Tuning a minibinder against a halobacterial HNH nuclease domain-containing protein

The starting design was a 70-residue helical minibinder that lay against its target, an HNH nuclease domain-containing protein from Halobacteria, mainly through its first helix. Nothing here was measured: the structures were predicted, and each mutation's effect was inferred from how a model rated the interface.

Target: MYDDQCLLTEFTGSPFVTLSHVVPRAKDLQVAEHPDNVMVLNWLHHQAFDAGLFTFDGDHGLHVHPEFEPETEFFERTLTQRAGEPVQFPNSATVGEAFLDERNGTLDWW

Starting binder: MSLEEKQGILRLELFSFFQKHGVDVSQVDPEEFKRNRDMAEKLWEIVEKNLTPEERERYERILNRLEALQ

The predicted pose of the binder on its target:
Amino acid sequence: MYDDQCLLTEFTGSPFVTLSHVVPRAKDLQVAEHPDNVMVLNWLHHQAFDAGLFTFDGDHGLHVHPEFEPETEFFERTLTQRAGEPVQFPNSATVGEAFLDERNGTLDWW
Amino acid sequence: MSLEEKQGILRLELFSFFQKHGVDVSQVDPEEFKRNRDMAEKLWEIVEKNLTPEERERYERILNRLEALQ
């Protein structure tokens, strides 16, 4: 059970947060529902993660596409200003390194 | 980034103004937003009225970058 706390913002609960799959359901249905393959992100970061704008390394350090130049305080504050810093995952919903490795291999900038 | 990915990210930045200004983004379907110009215009009219001068400058830069990608 996840705590409904967004990883990148102070947002909690519906309607502001969603479950995001590290390895997409369309790619591997057996992996998709693994508890270590899901994380909680607000809707905007969920869409940005699926678009490949940012990811995490195995130590949960935040990585953002090197060519991204944010126009908004929201993405600047939550992504580019935090790039390289570890993100604190809740103990009950820590994403597995193997799932991150699989996802990150699909990014052309990784 | 591909052209389509750059456009998508810029549109997500536009959407962030909804969230900052208290609009319930769980009711916004990204694909419908792209297809339904009337819905997009109504939502942006609400946000635009509440933008600070700095926010309006950033909003207009996003629109200019989207236009330049066409």

On binder helix 1, I9 rested on target L53 and F68, L12 on target Q47, A48 and F75, and E13 reached into the target loop around E71 and T72. The following binder loop and the start of helix 2 lay by target P15 and W43, while helix 4 presented arginines to target E71.

The first candidate was L12E/V25I/R65Y. Besides the helix 1 contacts of L12, this touched the packing of V25 on target W43, and R65's salt bridge to target E71 and hydrogen bond to the E69 backbone. By the model, it was less likely to bind than the start. No reliable pose emerged. Burying a charge at position 12 and removing a salt bridge could each be costly, but the mutations could not be judged separately.

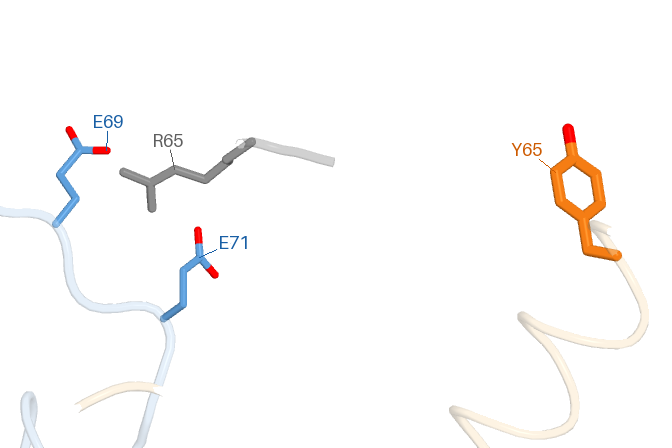
R65Y near target E69 and E71, with the variant laid onto the earlier pose, the old side chain gray, the new one orange and target residues blue. Only one of the repeated predictions is pictured each time, with dashes for its possible hydrogen bonds; only those that persist from model to model count as bonds in the text.

Next came Q19->A, on helix 1, where the glutamine had leaned on target F11 and L44. The model found this far more likely to bind, and it became the running best. The alanine only grazed target L44. Elsewhere, binder M1 gained a backbone hydrogen bond to target E67, and binder F15 came off L44. Possibly a long polar side chain had fitted poorly against that greasy patch, and a small, helix-friendly one let the binder settle.

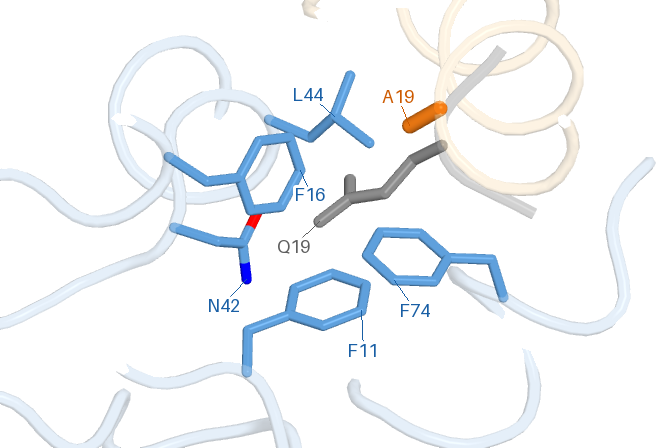
Q19->A with target F11, F16, N42, L44 and F74.

L12->M changed the leucine seated against target Q47, A48 and F75. The predicted chance of binding fell sharply, and the binder could not be placed with confidence. Methionine is also hydrophobic, but longer and more flexible, so the site may depend on leucine's compact, branched shape.

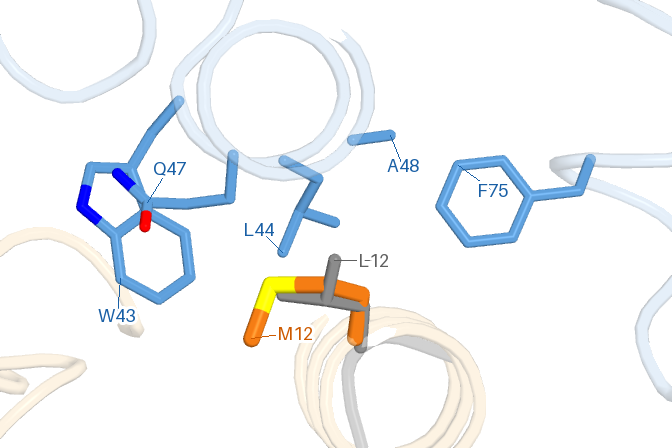
L12->M among target W43, L44, Q47, A48 and F75.

On helix 4, R61->I replaced an arginine that lay along target E71 and formed a salt bridge with it. This candidate was much less likely to bind, by the model. Isoleucine hardly reached E71, and a salt bridge from binder R58 to target E76 disappeared too. A short, uncharged side chain presumably had little to offer this acidic surface.

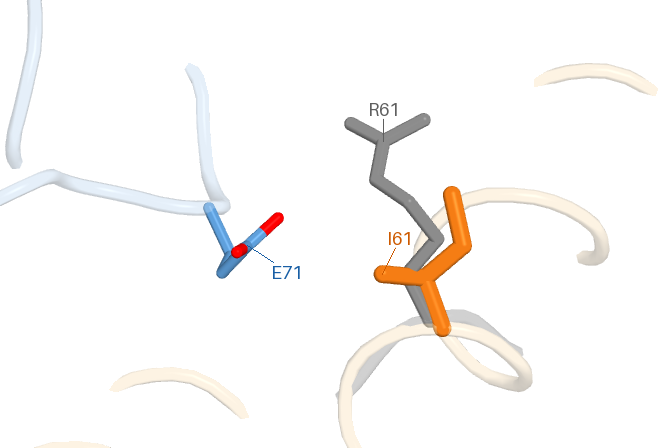
R61->I beside target E71.

L12->N put a small amide in place of the leucine's contact with target Q47, A48 and F75. The model rated binding far less likely and gave no dependable pose. Asparagine is near leucine in size, but it is polar and less comfortable in a helix, which probably made it a poor partner for the alanine and phenylalanine.

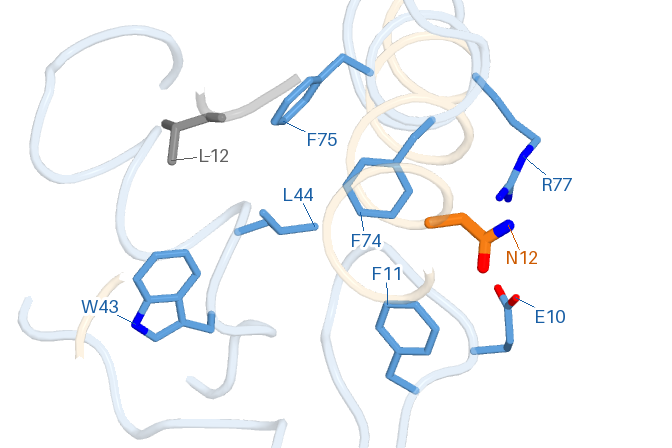
L12->N, laid onto the earlier pose, with target residues including W43, L44, F74 and F75.

E13->R/S16->F/D24->A altered helix 1 and the loop after it. E13 had nestled among target F68, P70, E71, T72 and F75, hydrogen bonding to the E71 and T72 backbone and to the T72 side chain. S16 had rested on target F74, and D24 had brushed target P15 and F16. Binding became much less likely in the model, with no trustworthy pose. Arginine cannot accept hydrogen bonds as glutamate does, and a ring at position 16 might crowd target F74, though neither effect was isolated.

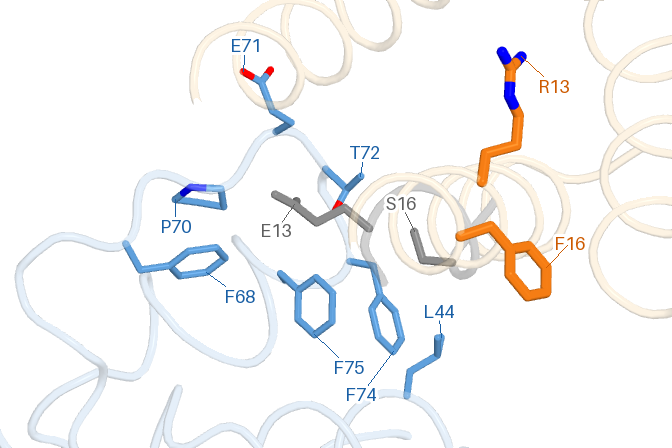
E13->R and S16->F, laid onto the earlier pose, with target residues including F68, E71, T72, F74 and F75.

In L10->A/V25->P/P30->A, the original leucine had only skimmed target E71, the valine had contacted target W43 and L44, and the proline had sat on W43. The combination was less likely to bind than the running best, according to the model. P25 kept the valine's partners, but neither alanine held a steady contact. Binder D29 picked up target W43 and R65 gained a hydrogen bond to the target E69 backbone, while R58 lost target E76. Weaker cover of W43 by position 30 or a stiffer loop might have contributed.

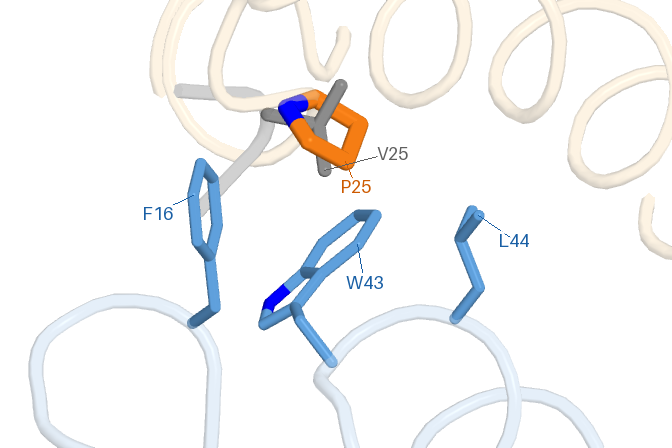
V25->P with target F16, W43 and L44.

H21->A/V28->Y/N64->R involved residues largely outside the interface: H21 and N64 had no lasting target contact, and V28 just grazed target W43. The model judged it more likely to bind, so all three mutations were carried forward. The new side chains made no more contact than the old, but binder R58 switched its salt bridge from target E76 to E71. The contacts did not clearly explain the gain, and no single mutation could be credited.

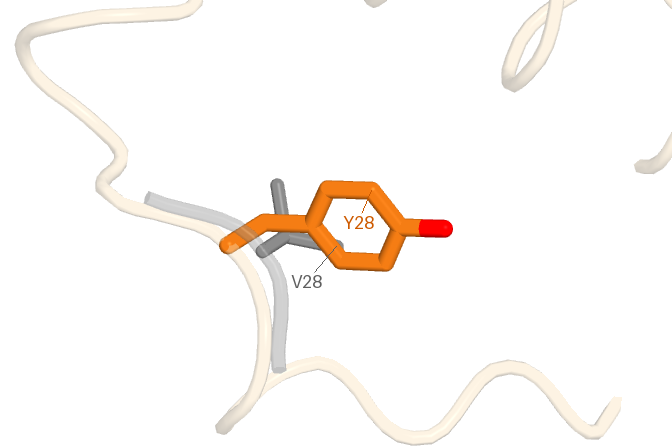
V28->Y, with no target residue close enough to be drawn.

S26->T added a methyl group to a binder loop residue that, in the running best, touched target W43. Predicted binding became more likely, and the threonine was kept. It contacted both target P15 and W43. Binder A19 and V25 now also met target F16, although V25 left target L44. A small branched side chain may have filled the space and steadied the loop without pushing its neighbours away.

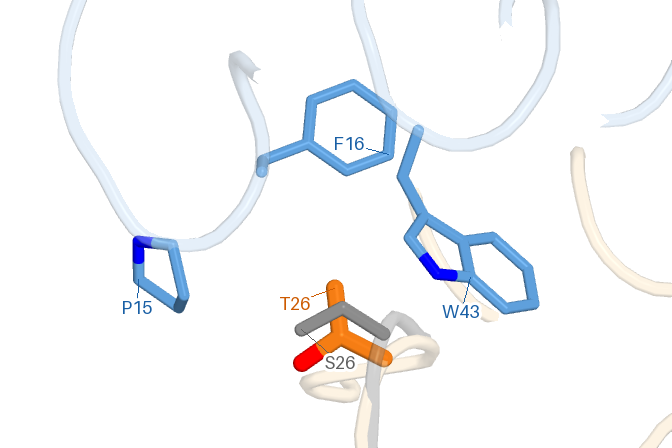
S26->T with target P15, F16 and W43.

In the same loop, D24->L replaced an aspartate that only brushed target P15. By the model, the result was far less likely to bind. The leucine found no steady partner. Binder V23 moved onto target F11 and F16 and M1 packed against target E67, but A19 lost target F16, and V25 lost both F16 and W43. That rearrangement suggested the aspartate mattered for the loop's shape more than for its own contact.

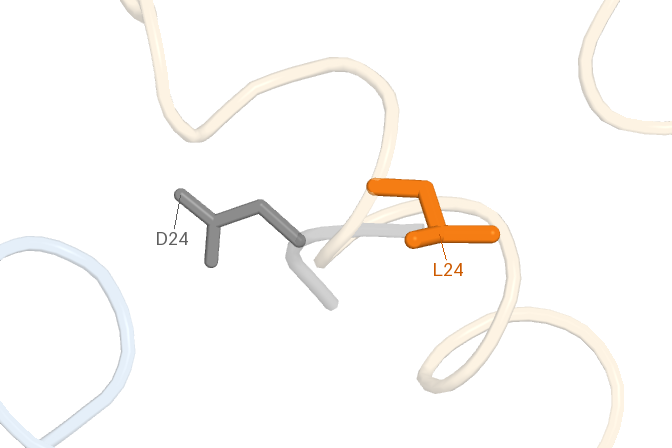
D24->L, with the old binder laid onto the new pose and no target residue near enough to draw.

L12->M/F17->W/P30->Y changed the binder's contacts with target Q47, A48 and F75 at position 12, T72 at position 17, and W43 at position 30. The modelled likelihood of binding dropped steeply, and no convincing pose remained. Since L12->M alone had done the same on an earlier design, this said little about the larger aromatics.

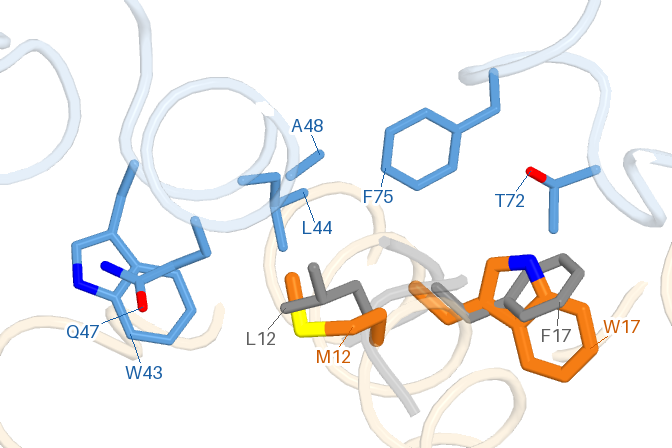
L12->M and F17->W, laid onto the earlier pose, with target residues including Q47, A48, T72 and F75.

R58->E reversed the charge of a helix 4 residue that was now salt-bridged to target E71. The model made this one much less likely to bind. The glutamate had only a faint contact with target E73, and binder R61 stopped packing on E71. Repulsion from the target's acidic loop was the likely cause.

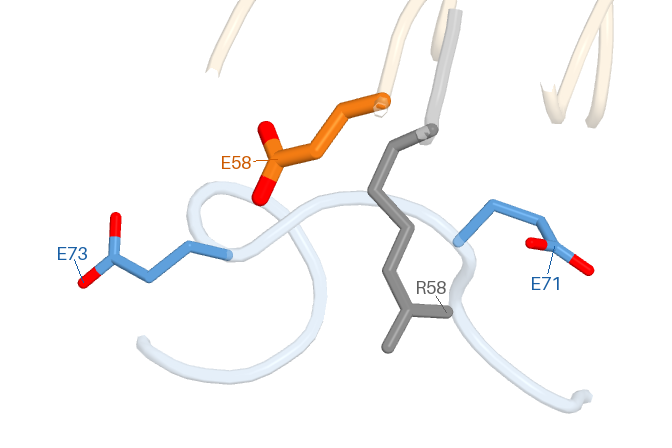
R58->E with target E71 and E73.

T26->M lengthened the side chain resting on target P15 and W43. This candidate came out far less likely to bind, by the model. Methionine reached target P15, F16, T18 and W43, and binder D24 packed on P15, yet A19 and V25 both lost target F16. The extra bulk seemed to displace the very contacts that had arrived with threonine, so touching more of the target was no advantage.

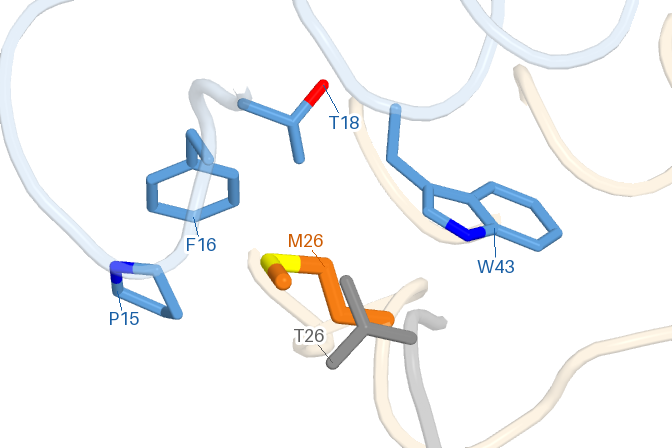
T26->M with target P15, F16, T18 and W43.

V25->P was then tried alone, at a valine now contacting target F16 and W43. Binding was predicted to be far less likely. Proline kept both partners and binder F15 gained target W43, so the contacts did not account for the drop. Proline's restricted backbone and missing amide hydrogen may have strained the loop, which would also fit the earlier candidate containing it.

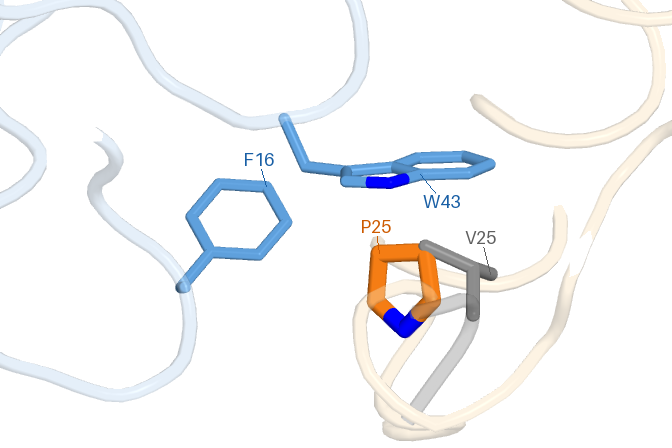
V25->P beside target F16 and W43.

E13->S shortened the glutamate that hydrogen bonded to target E71 and T72 and lay against F68, P70 and F75. The model put the chance of binding much lower and could not settle on a pose. Serine was probably too short to reach the target's backbone. Like the earlier arginine, it lacked the carboxylate that seemed to anchor this loop.

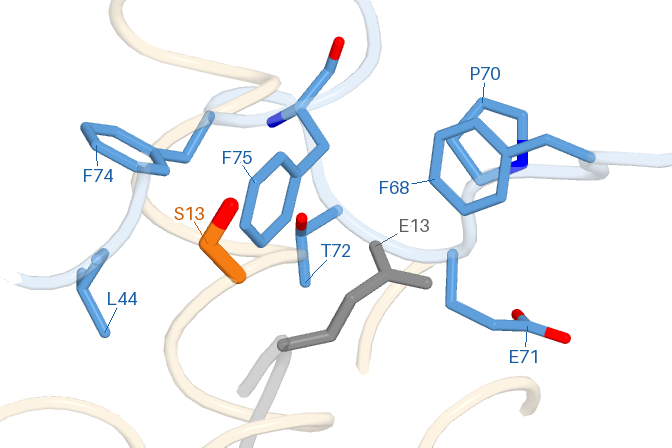
E13->S, laid onto the earlier pose, with target residues including F68, P70, E71, T72 and F75.

I62->Y put an aromatic ring on helix 4, where isoleucine had packed against target E71. It was far less likely to bind, by the model, and its placement was uncertain. Tyrosine may have been too large for a spot so close to the arginines gathered around E71.

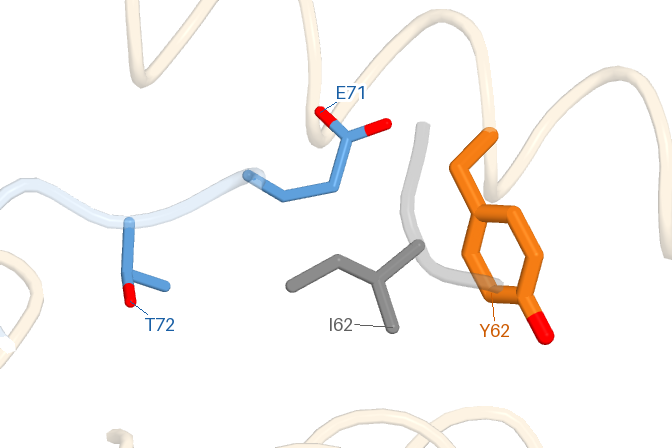
I62->Y, laid onto the earlier pose, with target E71 and T72.

The best design overall carried Q19->A/H21->A/S26->T/V28->Y/N64->R. It had a confidently predicted interface and was, by the model, far more likely to bind than the start.

Final binder: MSLEEKQGILRLELFSFFAKAGVDVTQYDPEEFKRNRDMAEKLWEIVEKNLTPEERERYERILRRLEALQ

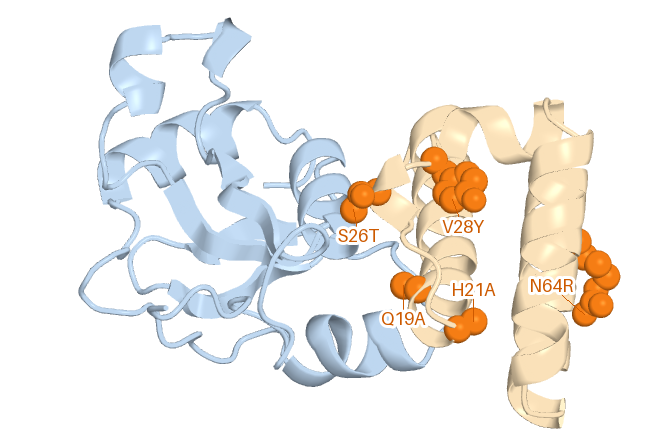
The final complex, with the target pale blue, the binder pale orange and side chains that differ from the start as orange spheres.

For this target, the predictions favored a helix 1 with leucine at position 12 against target A48 and F75, and glutamate at 13 hydrogen bonding to the E71 and T72 loop. Binder I9, S16 and F17 flanked these, though none was varied alone. Around target E71, the model preferred arginines at 58 and 61 and isoleucine at 62, with R65 adding a further salt bridge. Near target P15, F16 and W43, it favored compact side chains: alanine at 19, valine at 25 and threonine at 26, supported by D24 and with P30 resting on W43. The predictions argued against methionine or polar residues at 12, losing the carboxylate at 13, losing positive charge near target E71, leucine at 24, proline at 25, and extra bulk at 26 or 62.